Point mutations in a minibinder against Drosophila Troponin C-akin-1

The target was Troponin C-akin-1 protein from Drosophila melanogaster: MGQAKKVSSALSKLFVYGALKYGQPSNSILASSGNGFAKFWCKATTTQKLPLVIATRYNIPFLLNKPGVGYYVTGEIYEVDDRMLNSLDNLEDCEEIYTREMHDMNIGVGEGTVPCWVYLLQKYPENLLSLRYLSSYENSTTHPYIMRHRRTHKHPAQDDLTYEAQN

Starting minibinder: QSYYDLFFDEDGNPINMLELYAEASAGLSEEERLELLRAINDAFQRALEQEGDDYSDEQLDQLEEQNAAFARMINAAQQ

Computed backbone of the complex, before any changes:
Amino acid sequence: MGQAKKVSSALSKLFVYGALKYGQPSNSILASSGNGFAKFWCKATTTQKLPLVIATRYNIPFLLNKPGVGYYVTGEIYEVDDRMLNSLDNLEDCEEIYTREMHDMNIGVGEGTVPCWVYLLQKYPENLLSLRYLSSYENSTTHPYIMRHRRTHKHPAQDDLTYEAQN
Amino acid sequence: QSYYDLFFDEDGNPINMLELYAEASAGLSEEERLELLRAINDAFQRALEQEGDDYSDEQLDQLEEQNAAFARMINAAQQ
């Protein structure tokens, strides 16, 4: 047991566009040391147009994996460790449908792009594409985002993201 | 372990965690203050996750409001 362990400082970049953004309802998840490490890095935009919509009875912002549709979406990049990524992977919001991918993000005029993890909705009913597209998310006071701990087990969010739920 | 008595008094009214933080953080270094902020934020997160059904809607509003304030302070301290 005489070997010194090298402290890992490897951080990934995570682009957030919805409830995890600074000042938005779920940002405290990123602030929790029990979940891992996260530190705000900069504002950014997507390099592709993507649909950002508010969907389900819980008013959840989703970024749909349909390049070329919608707007260039503004958001925030956080530096995160692997524990934080694992914590976010295990969140129950829209499980099995939500996946993370690497996407390049614009970080400013003349600053170039940087590869970031992004959580996208891969499978979704086609009628989500008929919802209003946003370029930036902000929680609404009239149609507020419903925090996970307030949601009923009787109606998980994914019930509103299946083809049958949209009929 | 219950988080209720950490956040609410015997009458069910919210304890002002910002005031407790201000008192407990007196004399701490910047690093120690950040650790305390994170510990309080963790307690809010755990209470909501594990004991959310034990709170009234009004109590949940108070927990969420204070938790958001602590998250903002953590973000500011990391800048």

All structures and binding effects described here came from computed models of the complex, and none was measured.

1. Carrying D42H, the binder was predicted to bind worse than the parent sequence, here the starting design. Asp42, on binder helix 2, had hydrogen-bonded to target Ser32 and Ser33 and the backbone of Ser33 and Gly34. Histidine kept the bonds to Ser32 and Gly34 but lost Ser33, suggesting that a compact carboxylate fitted this polar cluster better. Asp42 stayed.

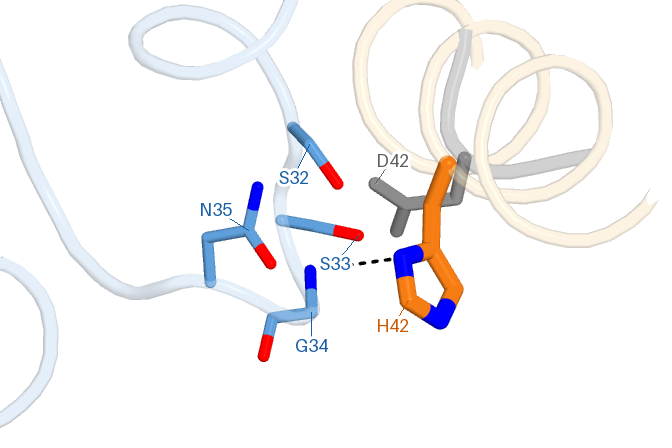
D42H beside target Ser32, Ser33 and Gly34, with the old side chain gray, the new one orange and target residues blue. Each close-up shows one of several predicted models, with close polar atoms joined by dashes; the text counts only contacts that most of the models share.

2. The R46S variant was a slightly weaker predicted binder than the parent sequence. Arg46, on binder helix 2, had only grazed target Ser32, Gly34 and Asn35, and serine made no consistent contact. Binder Asp42 also lost its packing against target Ser32, so the arginine may have helped indirectly, and it was retained.

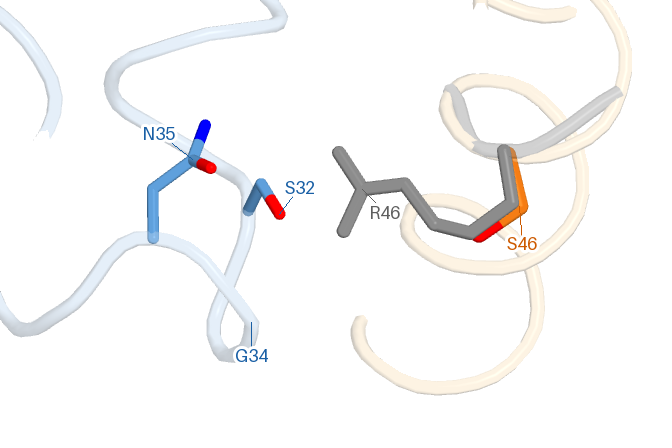
R46S with target Ser32, Gly34 and Asn35.

3. Q45Y rendered the modelled binder about as potent at binding as the parent sequence. On helix 2, Gln45 had rested against target Ser28, whereas the larger tyrosine lay against Ile29, Ser32 and Asn35. Binder Asp42 lost its bond to the target's Ser33 backbone, perhaps offsetting the new packing. The mutation was not kept.

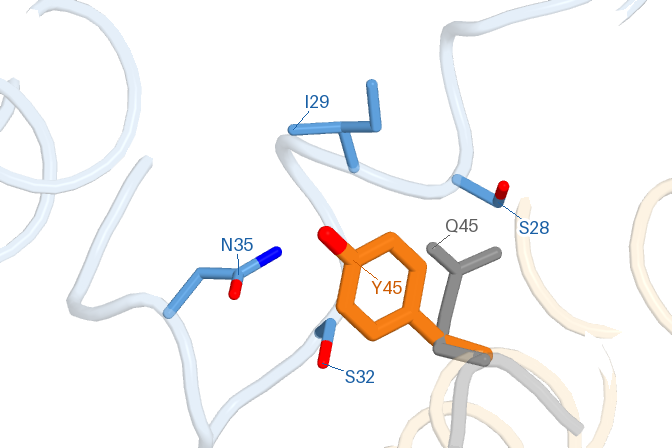
Q45Y with target Ser28, Ile29, Ser32 and Asn35.

4. With R38S, predicted binding stayed put. Arg38, on binder helix 2, had leaned on target Ser33, which the short serine hardly reached, and binder Asp42 stopped packing against target Ser32 and Ser33. Those contacts were apparently dispensable here. The parent sequence remained unchanged.

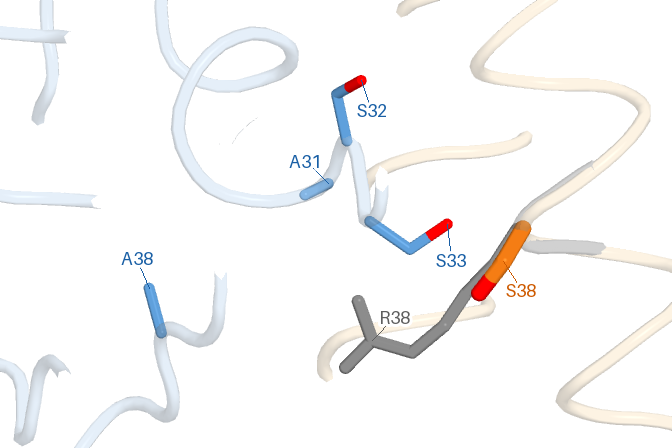
R38S near target Ala31, Ser32, Ser33 and Ala38.

5. With E64D in place, the binder appeared to match the parent sequence in the predictions. Like Glu64 on binder helix 3, aspartate hydrogen-bonded to target His149 and formed a salt bridge with Arg150, although it no longer packed against His149. A shorter side chain seemed acceptable while the carboxylate survived. Glu64 stayed.

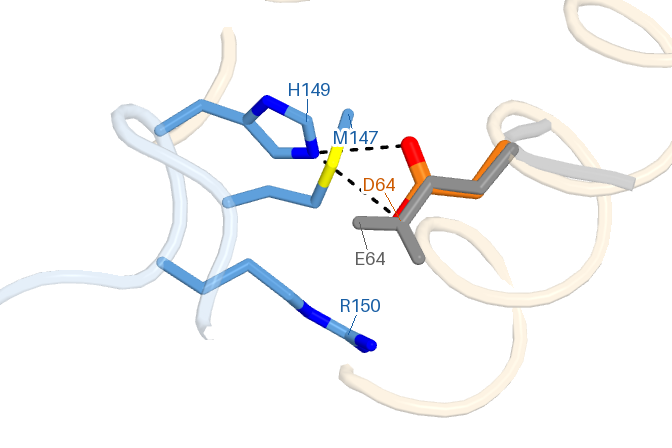
E64D with target Met147, His149 and Arg150.

6. Against the target, the L48G form was predicted to perform far worse than the parent sequence. Leu48, on binder helix 2, had packed against target His149. The variant could not be placed reliably on the target, so its contacts were unknown. Glycine removes nonpolar bulk and tends to destabilize helices, and either effect could have mattered. It was discarded.

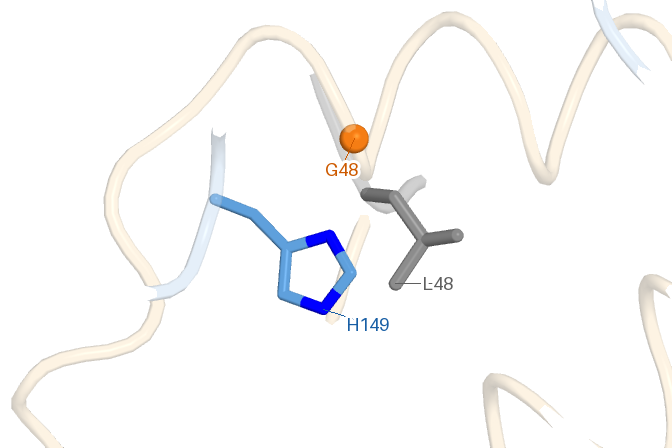
L48G beside target His149.

7. Carrying R72E, the binder was expected to bind like the parent sequence. Both side chains on helix 3 lay against target Tyr22, suggesting that charge mattered little there. Binder Gln79 gained contacts with target Phe40, while the backbone of binder Gln78 lost its bond to target Lys39. The mutation was not carried forward.

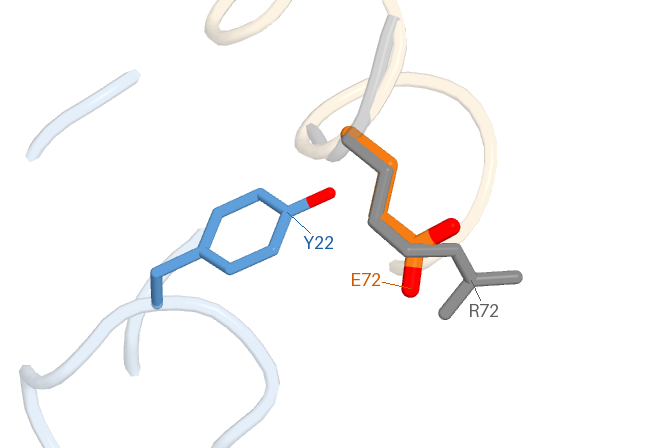
R72E beside target Tyr22.

8. The Q45H variant was modelled as a weaker binder than the parent sequence. Histidine traded the glutamine's contact with target Ser28 for packing against Ser32 and a hydrogen bond to Asn35. Nearby on binder helix 2, Asp42 lost its hydrogen bonds to target Ser33, which may have outweighed those gains. Gln45 was retained.

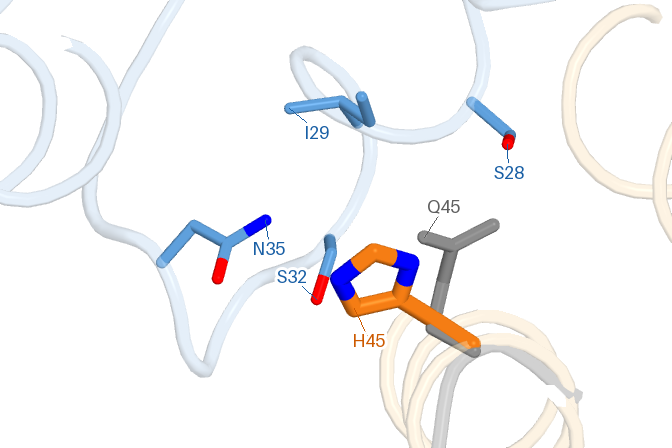
Q45H with target Ser28, Ile29, Ser32 and Asn35.

9. R38H made the binder slightly more potent in predicted binding than the parent sequence. Histidine preserved the arginine's packing against target Ser33 and added a hydrogen bond to the target's Ala31 backbone. That bond plausibly helped, although binder Asp42 and Gln78 gave up some packing. R38H became part of the parent sequence.

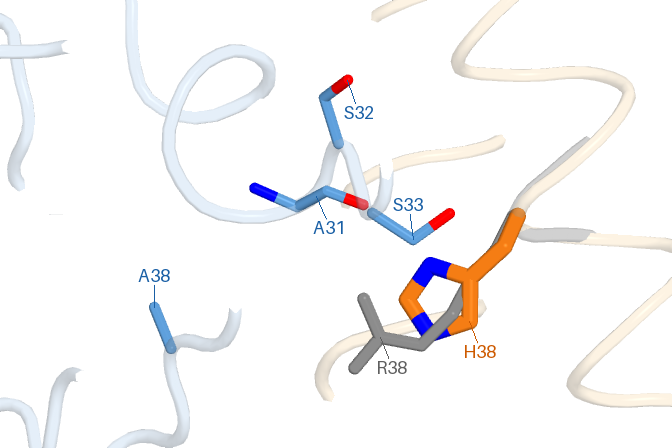
R38H near target Ala31, Ser32, Ser33 and Ala38.

10. With Q45A, computed binding went down sharply. In the new parent sequence, binder Gln45 both packed against and hydrogen-bonded to target Ser28, whereas alanine merely brushed Ser32. Binder Asn41 also lost its bond to the target's Ser28 backbone. Alanine was probably too short to support this part of the interface, and it was rejected.

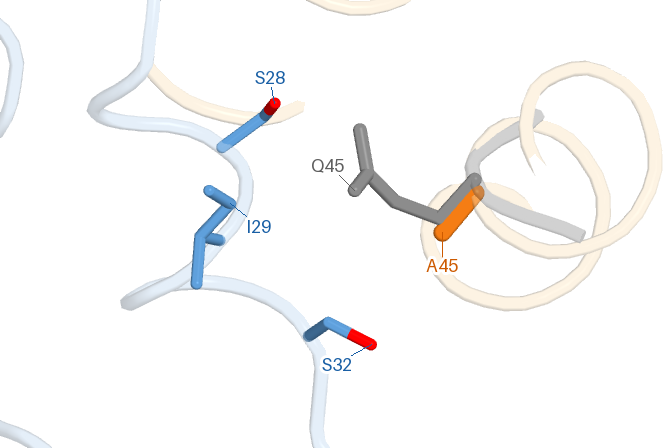
Q45A with target Ser28, Ile29 and Ser32.

11. With N75H in place, the binder was predicted to outbind the parent sequence by a wide margin. Asn75, on binder helix 3, had touched target Tyr22 and hydrogen-bonded to Asn27. Histidine gave up that bond but packed against both Tyr22 and Phe40, and binder Gln78 regained its packing against target Lys39. A flat ring likely suited these aromatic neighbours better than a small amide. N75H was carried forward alongside R38H.

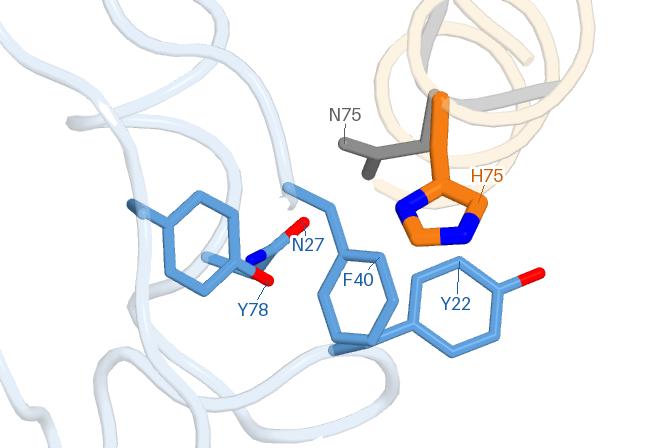
N75H with target Tyr22, Asn27, Phe40 and Tyr78.

12. Against the target, the H38Q form performed slightly better than the parent sequence in the models. By this point binder His38 only packed against target Ser33, with no bond to Ala31, and glutamine did the same. The contacts did not explain the gain. Gln38 joined His75 in the parent sequence.

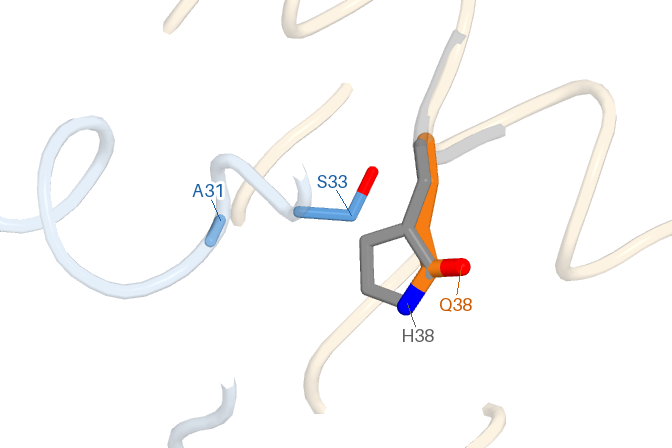
H38Q near target Ala31 and Ser33.

13. Carrying E64Q, the binder was predicted to bind far worse than the parent sequence. Glutamine kept the contacts with target His149 and hydrogen-bonded to Arg150, but a neutral amide could not form the salt bridge. Binder Asp42 also lost its bonds to target Ser33. Since aspartate had been tolerated, the missing negative charge was the likely cause. Glu64 stayed.

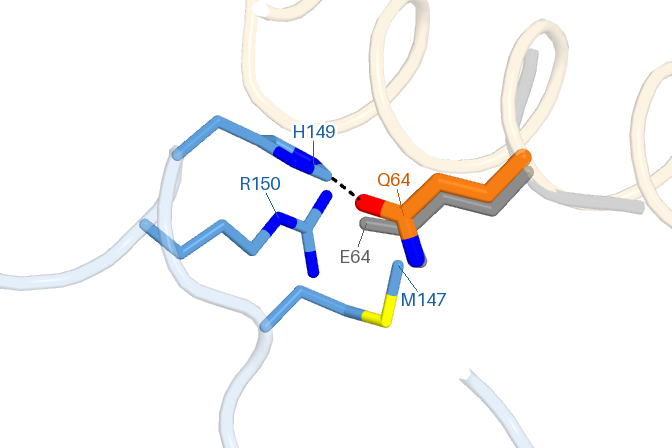
E64Q with target Met147, His149 and Arg150.

14. The Q45M variant was essentially no different from the parent sequence in computed binding. Methionine maintained the glutamine's packing against target Ser28 and also reached Ile29. A flexible side chain of similar length apparently sufficed, even without an amide. The mutation was not adopted.

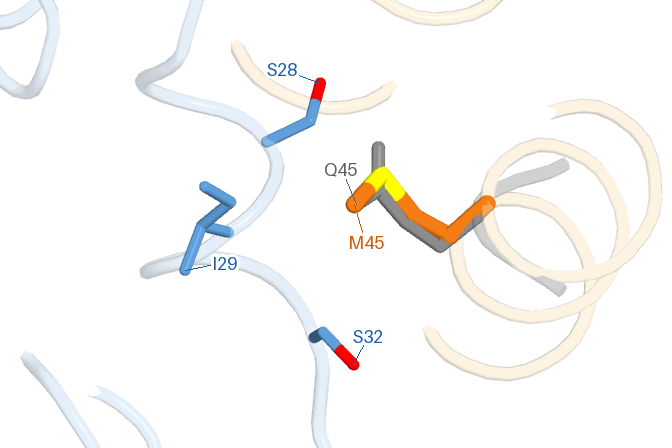
Q45M with target Ser28, Ile29 and Ser32.

15. N67E left the modelled binder less potent at binding than the parent sequence. Asn67, on binder helix 3, had scarcely met target Ser28, while glutamate packed against it and formed a hydrogen bond. However, binder Gln38 and Asp42 lost contacts around target Ser32 and Ser33, so the local gain may have disturbed the fit of helix 2. Asn67 was retained.

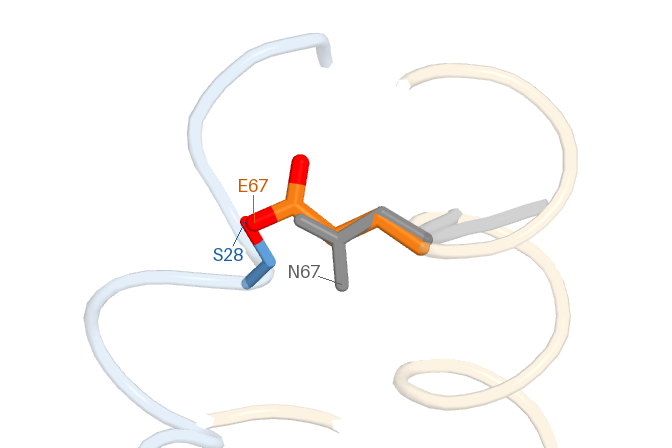
N67E beside target Ser28.

16. With E64Y, predicted binding fell steeply. The variant yielded no trustworthy arrangement of the complex, so its contacts could not be compared with those of binder Glu64. Tyrosine lacked the charge to pair with target Arg150, and its bulk may also have fitted poorly beside His149. It was discarded.

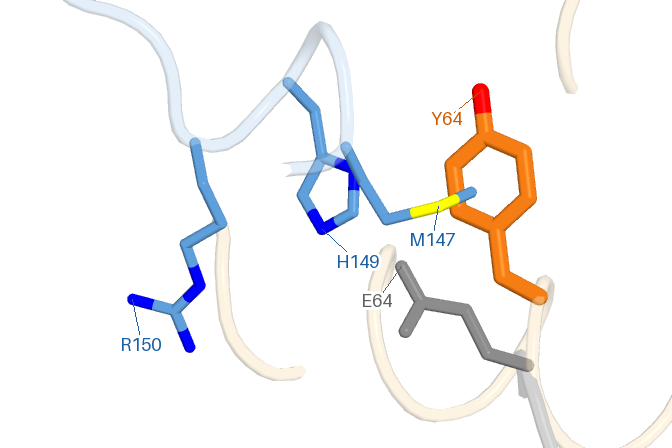
E64Y with target Met147, His149 and Arg150.

17. With I74D in place, the binder appeared to underperform the parent sequence in the predictions. Aspartate on helix 3 still touched target Ala31, as isoleucine had, but binder Asn41 lost its bonds to the target backbone at Ser28 and Ala31. Pressing a charge against a nonpolar methyl group was probably unfavorable. Ile74 stayed.

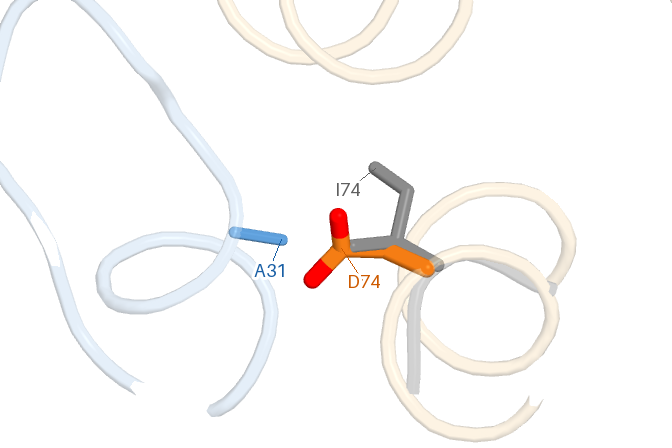
I74D beside target Ala31.

18. Against the target, the H75V form was expected to perform worse than the parent sequence. Valine kept the contact with target Tyr22 but lost Phe40, and binder Gln78 let go of target Lys39. Binder Gln79 reached target Phe40 instead, apparently without compensating. Valine seemed too short to span both aromatic rings, and His75 was retained.

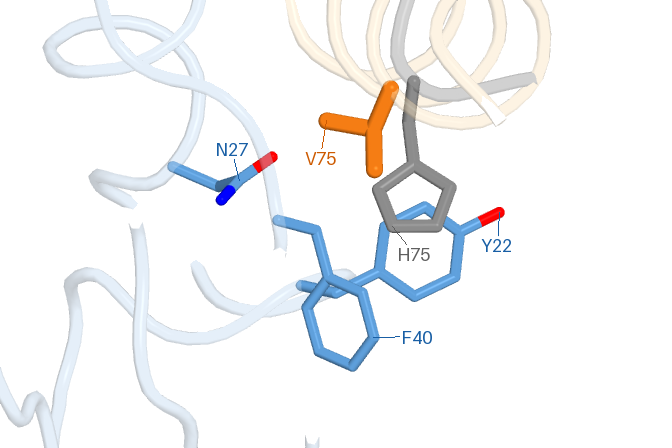
H75V with target Tyr22, Asn27 and Phe40.

The best design overall carried R38Q/N75H and was predicted to bind far better than the start, with a confidently modelled interface: QSYYDLFFDEDGNPINMLELYAEASAGLSEEERLELLQAINDAFQRALEQEGDDYSDEQLDQLEEQNAAFARMIHAAQQ

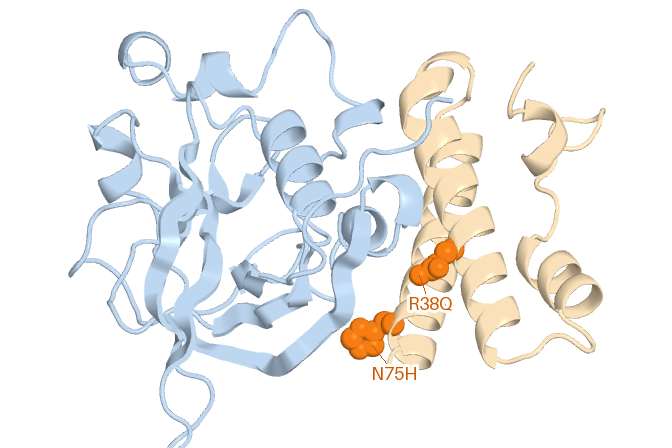
The whole final complex, with the target pale blue, the binder pale orange and the R38Q/N75H side chains as orange spheres.

For this target, the predictions favored an acidic residue at binder position 64, facing target His149 and Arg150, with Leu48 packed against His149. Glutamate and aspartate both served at 64, whereas glutamine or tyrosine there, or glycine at 48, brought large predicted losses. At binder position 75 they favored histidine, whose ring reached both Tyr22 and Phe40 of the target, over asparagine or valine.

Along the target stretch from Ser28 to Gly34, the models preferred aspartate to histidine at binder position 42, and nonpolar isoleucine to aspartate at 74. Binder position 45 accepted glutamine, methionine or tyrosine but disfavored alanine and histidine, so size alone was no guide. Binder position 38 was permissive, with a slight edge for glutamine, 72 tolerated charge reversal, and 46 mildly preferred arginine to serine. The predictions also argued against adding hydrogen bonds without checking the rest of the interface: Q45H and N67E each made a new one, yet both loosened the contacts of binder Asp42 and lowered predicted binding.